User: The binder here covers a strongly acidic face of its target, made of strands, nearby loops and part of a helix, with aromatic side chains set among the acids. The target is a DUF7716 domain-containing protein from Enterobacterales, and the binder is a 71-residue minibinder.
Target sequence: MQELEYRVPYSLDNLITKIAQEGYTKDNFCLYTKEYEAAATPGLTCYLERYPDVSDDDEEVYPDYVEQNELELFFYGDQFMDVLRSALNQKPNATVDDIISGVNYYLDNDTFITFS
Starting binder sequence: NEDDKDDSPAGIVAFAERNIGMLERLRARLARMQAEAGGDKRAKREAFDLKHRIRHLTTQFLARLARKLAQ

Predicted structure:
């Protein structure tokens, strides 16, 4: 199985498609974007990198790639995967647009969308 | 941290105390951010991010603690 690559640009729609189609289950990454407070859109460019480290002063220490490229945190991988699993468990044939609606609902409401 | 490498009973206690203290401080920060957010979208997003950071760090702490105890 091909793994998702760190420090490679993915459009959000292609990233979701790869995760859903290939049964990807790892959540040991974070998603980063160039846009602060980004909403989820199909064309949103996302990068994978590791989770931030914690300094002695309880501050986040972002990976060098994130700082050097001025990226912003979009999602912790574990919560992103939870959103995707929630959508797919409710609607196994959820489209990318359905899943993006769930991501935006989660960003706005801090809870999972319920599909009717 | 150098205490993270000490798997003696004293080292494990120090590791746990450090991580619990950090998590308590982060939860206090989250409570302040939530109390001060009002309806501000940026402040809400920062609280959202911190909340999920705390969840992640808690999960990592418990996993590392379990590994130390299993030795």
């Amino acid at each position: 199985m091909q793994e998702l690559e760190y420090r490679v640009p993915y459009s959000l729609d292609n990233l979701i498609t790869k995760i859903a189609q290939e049964g990807y289950t790892k959540d040991n990454f974070c998603l980063y974007t160039k846009e602060y407070e980004a909403a989820a859109t199909p064309g949103l460019t996302c990068y994978l990198e590791r989770y931030p480290d914690v300094s002695d002063d309880d501050e986040e220490v972002y990976p060098d790639y994130v700082e050097q490229n001025e990226l912003e945190l979009f999602f912790y991988g574990d919560q992103f995967m939870d959103v995707l699993r929630s959508a797919l468990n409710q609607k196994p044939n959820a489209t990318v647009d359905d899943i993006i609606s769930g991501v935006n609902y989660y960003l706005d409401n801090d809870t999972f969308i319920t599909f009717s | 941290n150098e205490d993270d490498k000490d798997d003696s009973p004293a080292g494990i206690v120090a590791f746990a105390e450090r991580n619990i203290g950090m998590l308590e401080r982060l939860r206090a920060r989250l409570a302040r951010m939530q109390a001060e957010a009002g309806g501000d979208k940026r402040a809400k997003r920062e609280a959202f991010d911190l909340k999920h950071r705390i969840r992640h760090l808690t999960t990592q702490f418990l996993a590392r603690l379990a590994r130390k105890l299993a030795q």
Which residues meet?

Advisor: On the target, the acids are Glu37, Asp53, Asp57, Asp58, Glu59, Glu60, Glu72 and Asp110. Among them lie Tyr36, Tyr51, Val54, Leu73, Phe75, Tyr76, Tyr106 and Leu107. The binder meets them with two helices. Nothing here was measured in a lab: the structures are computed, and each effect is called from a structure prediction model's own score for the interface.

User: Round one makes two mutations in the binder, arginine 25 to histidine and arginine 53 to phenylalanine. Arg25 forms a salt bridge with the target's Asp58. Arg53 pairs with Glu60, hydrogen-bonds to the backbone of Asp58 and lies against Tyr76. Weaker or stronger: the binder with both mutations?

Advisor: Stronger, by prediction, so both are carried into the baseline. His25 still hydrogen-bonds to Asp58, while Phe53 spreads over Pro52, Asp53, Val54, Glu60 and Tyr76. The aromatic ring probably suits the nonpolar and aromatic parts of that patch, but the pair was tested together and neither mutation can claim the gain.

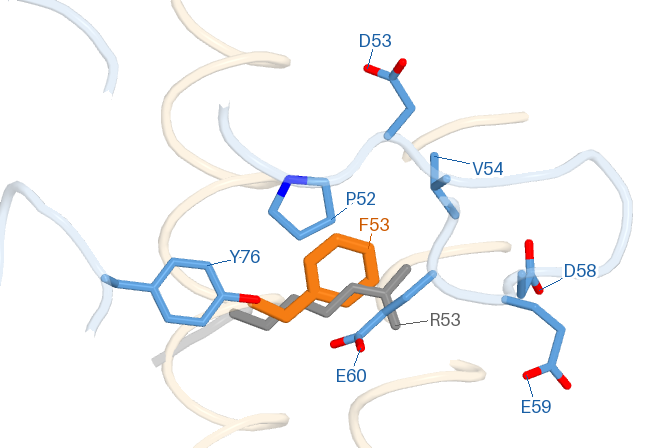
Binder arginine 53 to phenylalanine, with the old side chain in gray, the new one in orange and target residues including Pro52, Val54, Glu60 and Tyr76 in blue. The close-ups each come from a single predicted structure, whose polar contacts are dashed; the description keeps to bonds found in a majority of the models.

User: Round two is phenylalanine 48 to asparagine. Phe48, on the second helix, rests against the target's Tyr106, Leu107 and Asp110. After this mutation, is the binder predicted to bind more or less avidly?

Advisor: Far less avidly, it seems, so Phe48 stays. Asn48 only grazes Gln79, Tyr106 and Asp110, and the neighboring Lys51 loses its salt bridge with Asp110. A small polar side chain likely cannot replace the ring's nonpolar contact.

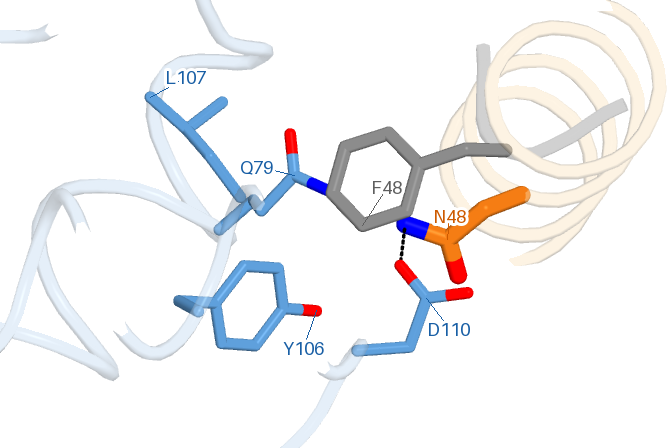
Binder phenylalanine 48 to asparagine, beside the target's Gln79, Tyr106, Leu107 and Asp110.

User: Round three is arginine 42 to asparagine. Arg42 lies against the target's Tyr36 and Glu37 and forms a salt bridge with Glu37. Could you say whether the binder is now expected to attach better than before?

Advisor: No, it is expected to attach much less well, and the baseline keeps Arg42. Asn42 has only slight contact with Tyr36. It is shorter and uncharged, so it presumably cannot make up for the lost pairing with Glu37.

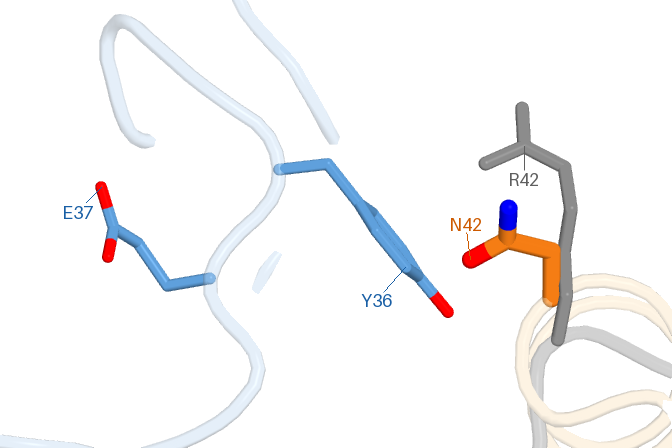
Binder arginine 42 to asparagine, beside the target's Tyr36 and Glu37.

User: Round four is arginine 29 to glutamate, on the first helix, where Arg29 forms a salt bridge with the target's Glu59. Describe the predicted binding consequence.

Advisor: Decline, and a large one; the mutation is dropped. The model gives no reliable placement for Glu29, so its contacts can't be read. Charge offers a likely reason: a negative side chain replaces a positive one beside Asp57, Asp58 and Glu59.

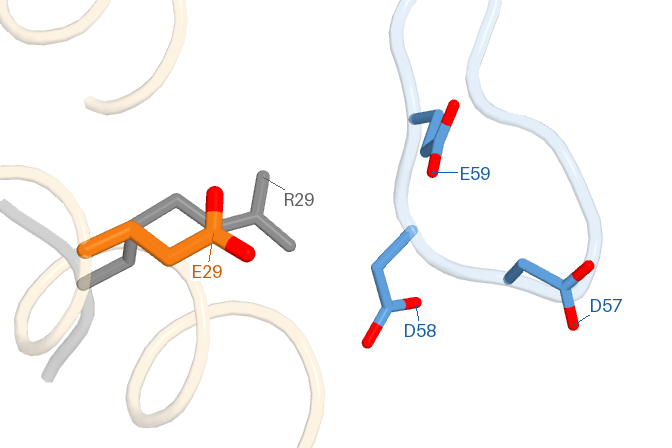
Binder arginine 29 to glutamate, near the target's Asp57, Asp58 and Glu59.

User: Round five pairs glutamate 46 to leucine with lysine 51 to tyrosine. Glu46 just brushes the target's Tyr36, while Lys51 forms a salt bridge with Asp110. True or false: this variant is predicted to outperform the baseline?

Advisor: False, it is predicted to fall far below it, and neither mutation is kept. The modelled pose is too uncertain to show new contacts. Losing the positive charge opposite Asp110 may contribute, but the round can't separate the two changes.

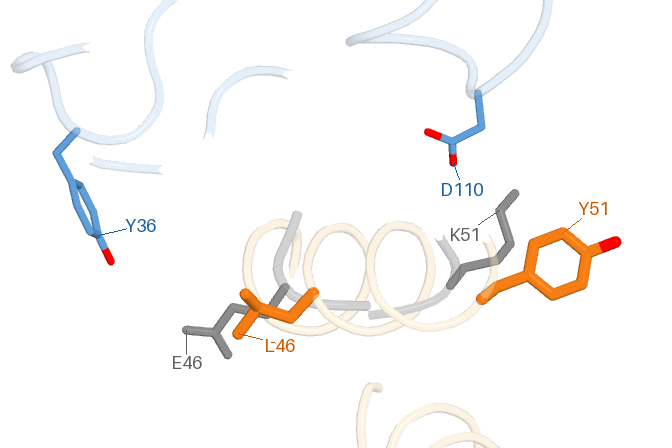
Binder glutamate 46 to leucine and lysine 51 to tyrosine, with the target's Tyr36 and Asp110.

User: Round six is histidine 52 to glutamine. His52 sits against the target's Tyr76 and Gln79 and hydrogen-bonds to Gln79 and Tyr106. Does the mutation compromise predicted recognition of the target?

Advisor: No, predicted recognition improves, and Gln52 joins the baseline. It still sits against Tyr76 and Gln79, but without the two hydrogen bonds. Nearby, Lys51 now lies against Asp110 and Arg55 against Gln79, while Arg42 loses its salt bridge with Glu37. These mixed changes don't clearly explain the gain.

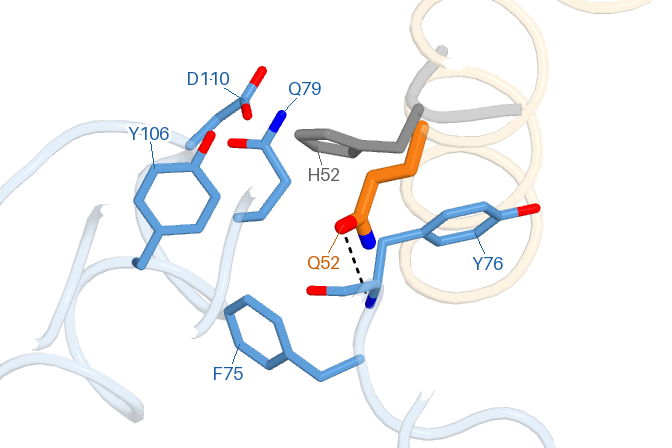
Binder histidine 52 to glutamine, near the target's Phe75, Tyr76, Gln79, Tyr106 and Asp110.

User: Round seven combines aspartate 49 to glutamine with histidine 56 to tyrosine. Asp49 rests against the target's Leu73, and His56 against Tyr51 and Tyr76. Weaker or stronger, by prediction?

Advisor: Stronger, and both mutations enter the baseline. Gln49 hydrogen-bonds to Glu72 and to the backbone of Leu73. Tyr56 touches the same two tyrosines as before, and Arg42 regains its salt bridge with Glu37. Removing a negative charge near Glu72 probably helps, though the two mutations' shares are unknown.

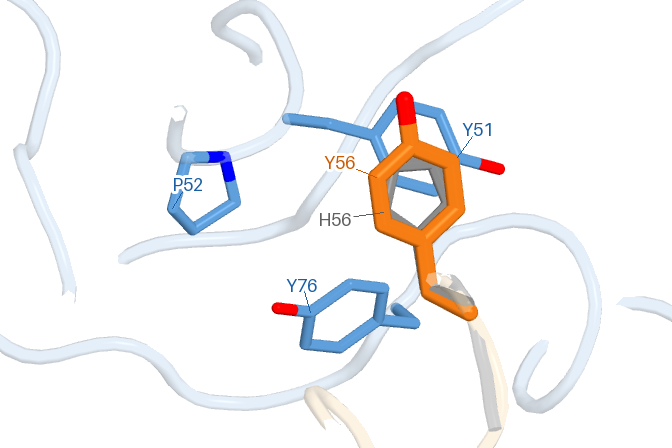
Binder histidine 56 to tyrosine, beside the target's Tyr51, Pro52 and Tyr76.

User: Round eight makes glutamine 52 to histidine and arginine 55 to glutamate. In the current baseline, Gln52 lies on the target's Tyr76 and hydrogen-bonds to its backbone, and Arg55 hydrogen-bonds to Gln79. Is the binder predicted to bind more or less avidly?

Advisor: Apparently neither; predicted binding looks about unchanged, and the baseline stands. His52 reaches Tyr76, Asp78 and Gln79, with a hydrogen bond to Asp78, while Glu55 makes no lasting contact. The gains and losses may simply offset each other.

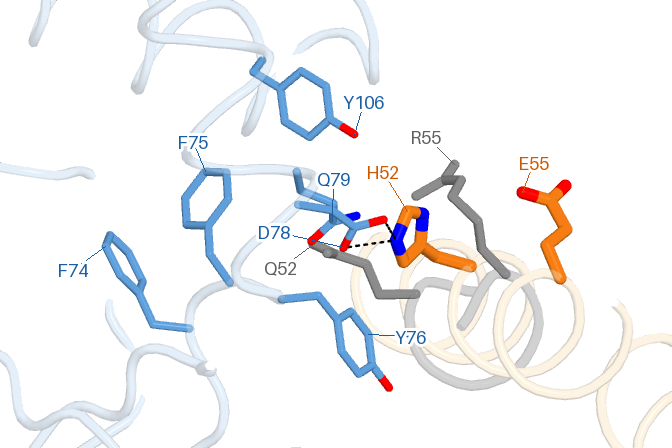
Binder glutamine 52 to histidine and arginine 55 to glutamate, near the target's Tyr76, Asp78 and Gln79.

User: Round nine pairs methionine 33 to glutamate with glutamine 52 to histidine. Met33 has no steady contact with the target; Gln52 has the Tyr76 contacts just described. Is the binder expected to attach better than before?

Advisor: No, about as before, so neither mutation is adopted. His52 touches Tyr76, Gln79 and Tyr106 and hydrogen-bonds to Asp110, but Arg45 loses a salt bridge with Glu72. Glu33 remains clear of the target, which fits its having little effect.

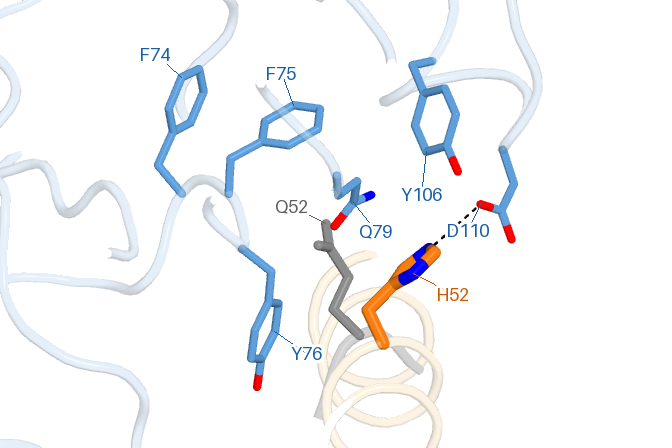
Binder glutamine 52 to histidine, near the target's Tyr76, Gln79, Tyr106 and Asp110.

User: Round ten joins leucine 50 to phenylalanine with glutamine 52 to histidine. Leu50 has only marginal contact with the target's Glu60, and Gln52 again lies on Tyr76. What is the predicted consequence?

Advisor: Decline, and a steep one; the baseline is unchanged. Phe50 now sits against Glu60, and His52 against Tyr76 and Gln79. Since His52 came out even in two other pairings, suspicion falls on the bulkier Phe50, but it isn't tested alone.

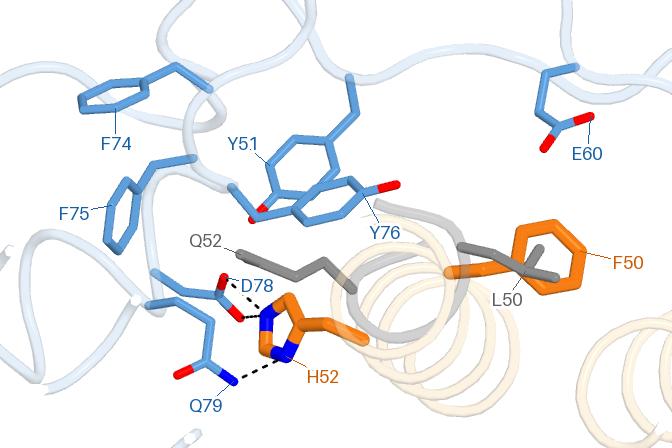
Binder leucine 50 to phenylalanine and glutamine 52 to histidine, near the target's Glu60, Tyr76 and Gln79.

User: Round eleven makes phenylalanine 48 to glutamate and glutamine 52 to methionine. Phe48 rests on the target's Phe75, Tyr106 and Leu107; Gln52 is on Tyr76. True or false: the variant is predicted to outperform the baseline?

Advisor: False, it is predicted to do far worse, and both mutations are left out. Glu48 hydrogen-bonds to Tyr106 but sits close to Asp110, where like charges should repel. Met52 stays against Tyr76 without the backbone hydrogen bond. The blame can't be divided with certainty.

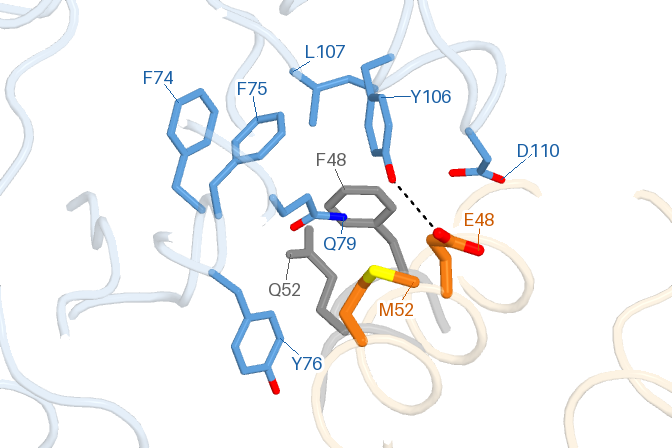
Binder phenylalanine 48 to glutamate and glutamine 52 to methionine, near the target's Phe75, Tyr76, Tyr106, Leu107 and Asp110.

User: Round twelve pairs methionine 22 to phenylalanine with arginine 45 to valine. Met22 lies against the target's Val54 and Asp58. Arg45 touches Glu37, hydrogen-bonds to the backbone of Ala38 and forms a salt bridge with Glu72. Does this compromise predicted recognition?

Advisor: Yes, severely, so the baseline keeps Met22 and Arg45. No dependable pose emerges from which to read new contacts. Valine cannot supply arginine's charge near Glu37 and Glu72, a plausible part of the loss, but Phe22 may matter too.

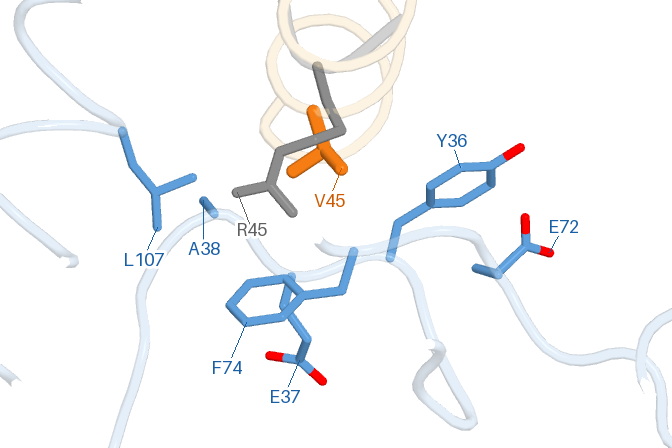
Binder arginine 45 to valine, near the target's Glu37, Ala38 and Glu72.

User: Round thirteen is glutamine 49 to serine. Gln49 hydrogen-bonds to the target's Glu72 and to the backbone of Leu73, and lies against both. Weaker or stronger, by prediction?

Advisor: Weaker, and Gln49 remains. Ser49 makes only faint contact with Leu73 and Tyr76, and Arg42 loses its salt bridge with Glu37. The shorter side chain probably can't keep glutamine's hydrogen bonds.

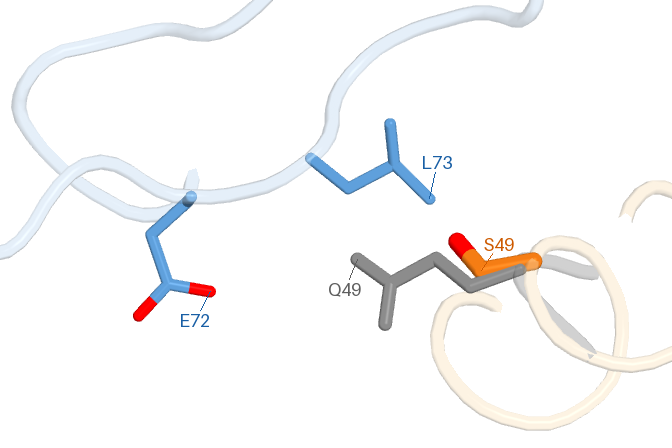
Binder glutamine 49 to serine, beside the target's Glu72 and Leu73.

User: Round fourteen makes tyrosine 56 to glutamine and leucine 69 to methionine. Tyr56 lies against the target's Tyr51 and Tyr76; Leu69 has no steady contact. Is the predicted binding more or less avid?

Advisor: Less avid, it seems, and neither mutation is kept. Gln56 still touches both tyrosines, and Met69 touches nothing steadily. Losing an aromatic ring between two others is a likely cause, though the second mutation leaves some doubt.

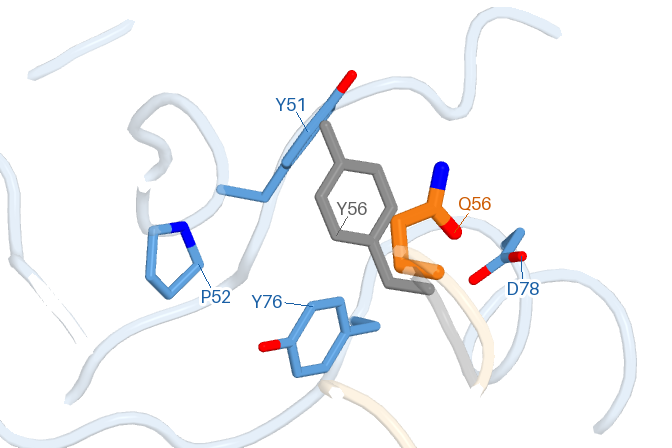
Binder tyrosine 56 to glutamine, near the target's Tyr51, Pro52, Tyr76 and Asp78.

User: Round fifteen pairs leucine 26 to tyrosine with arginine 42 to leucine. Leu26 lies against the target's Asp58, while Arg42 forms salt bridges with Glu37 and Glu72. Is the binder expected to attach better?

Advisor: No, much less well, so the baseline holds. The model doesn't settle on a trustworthy pose. Leucine has no charge to offer the two glutamates, which probably hurts, but Tyr26 can't be cleared.

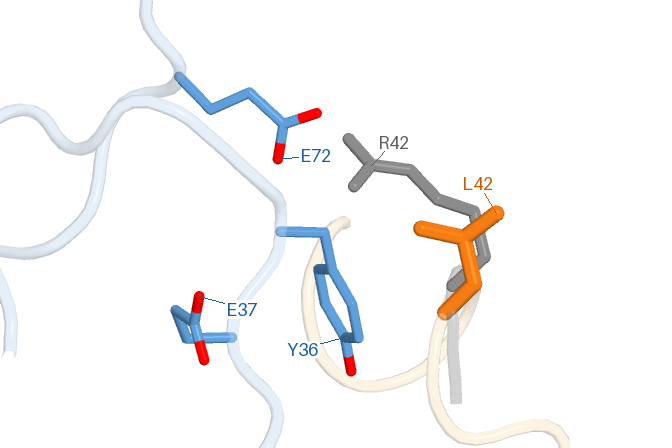
Binder arginine 42 to leucine, near the target's Tyr36, Glu37 and Glu72.

User: Round sixteen changes the same positions differently: leucine 26 to glutamine and arginine 42 to threonine. The baseline contacts are those just given. A verdict on the predicted consequence?

Advisor: Decline, again large, and both mutations are discarded. The new side chains can't be placed reliably. Threonine is also uncharged, so the same inference about Glu37 and Glu72 applies, with the same doubt over position 26.

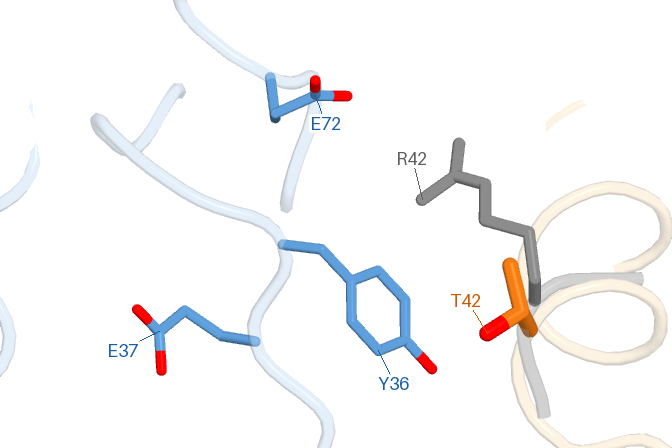
Binder arginine 42 to threonine, near the target's Tyr36, Glu37 and Glu72.

User: Round seventeen is phenylalanine 53 to methionine. Phe53 rests against the target's Asp53, Val54, Glu59 and Glu60. True or false: the variant is predicted to outperform the baseline?

Advisor: False, it is predicted to underperform, and Phe53 stays. Met53 lies against Glu60 and Tyr76 but gives up Asp53, Val54 and Glu59. Methionine is nonpolar too, so the missing aromatic ring may be what counts.

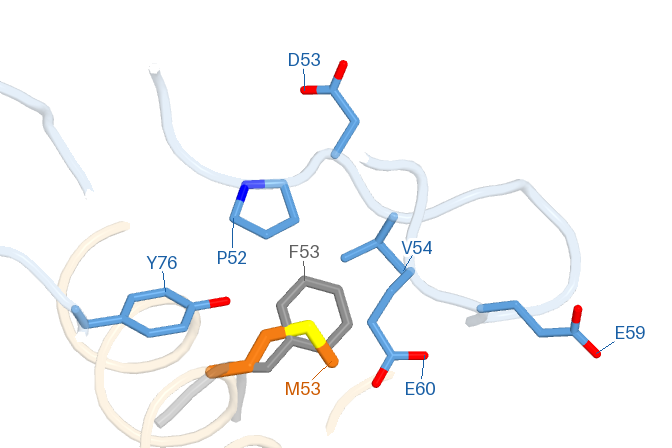
Binder phenylalanine 53 to methionine, near the target's Asp53, Val54, Glu59, Glu60 and Tyr76.

User: Round eighteen is tyrosine 56 to leucine, at the spot between the target's Tyr51 and Tyr76. Does it compromise predicted recognition?

Advisor: Yes, badly, and the baseline keeps Tyr56. Leu56 touches Tyr51 but no longer Tyr76. Leucine is nonpolar but has no ring, which suggests that aromatic character matters here.

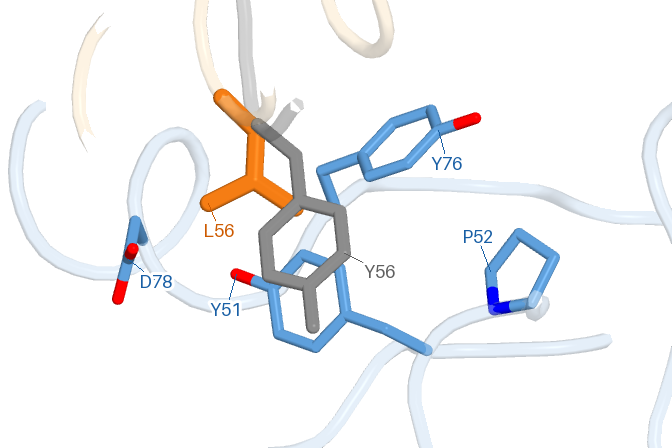
Binder tyrosine 56 to leucine, near the target's Tyr51, Pro52, Tyr76 and Asp78.

User: Round nineteen is phenylalanine 53 to aspartate, where Phe53 has the contacts given two rounds ago. Weaker or stronger, by prediction?

Advisor: Far weaker, so the mutation is rejected. Asp53 has no reliably modelled position. A negative charge facing the target's Asp53, Glu59 and Glu60 would be expected to repel.

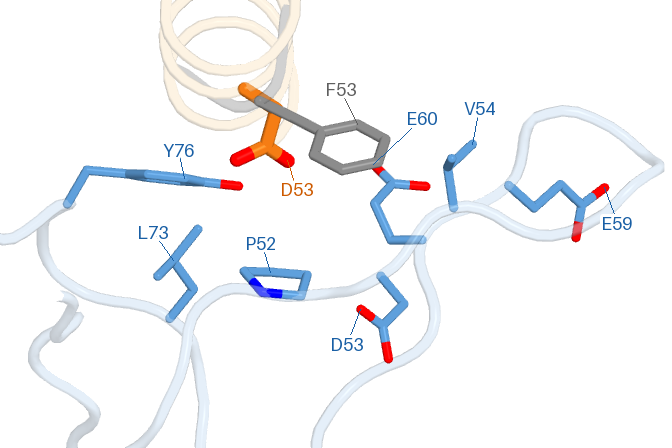
Binder phenylalanine 53 to aspartate, laid onto the earlier design's pose near the target's Asp53, Val54, Glu59 and Glu60.

User: Which design is best overall?

Advisor: The baseline set in round seven, with His25, Gln49, Gln52, Phe53 and Tyr56. It is predicted to bind far better than the start, though whether it really binds is unknown.
Final binder sequence: NEDDKDDSPAGIVAFAERNIGMLEHLRARLARMQAEAGGDKRAKREAFQLKQFIRYLTTQFLARLARKLAQ

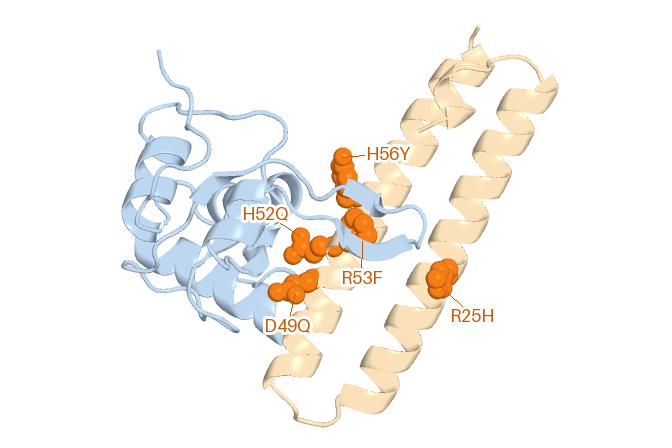
The whole final complex, with the target in pale blue, the binder in pale orange and the side chains that differ from the start as orange spheres.

User: So what does this target want from a binder?

Advisor: The predictions favor positive charge facing the acids. Arg42 serves Glu37 and Glu72, and every uncharged replacement tried there does far worse, though only asparagine is tested alone. Arg29 should not become negative. Arg45 and Lys51 look useful opposite Glu72 and Asp110, but they are changed only in pairs.

They also favor aromatic rings at three places: Phe48 against Phe75, Tyr106 and Leu107; Phe53 by Val54; and Tyr56 between Tyr51 and Tyr76. Methionine at 53 and leucine at 56 fall short, so being nonpolar is not enough. Position 49 favors a side chain like glutamine, long enough to hydrogen-bond near Glu72 and Leu73. Position 52 is more tolerant: glutamine beats histidine in one baseline, yet histidine ties in two later pairings.

What to avoid is added negative charge against the acidic face, and small or polar replacements where a ring now sits. Extra bulk at position 50 also looks risky, though that rests on one paired round.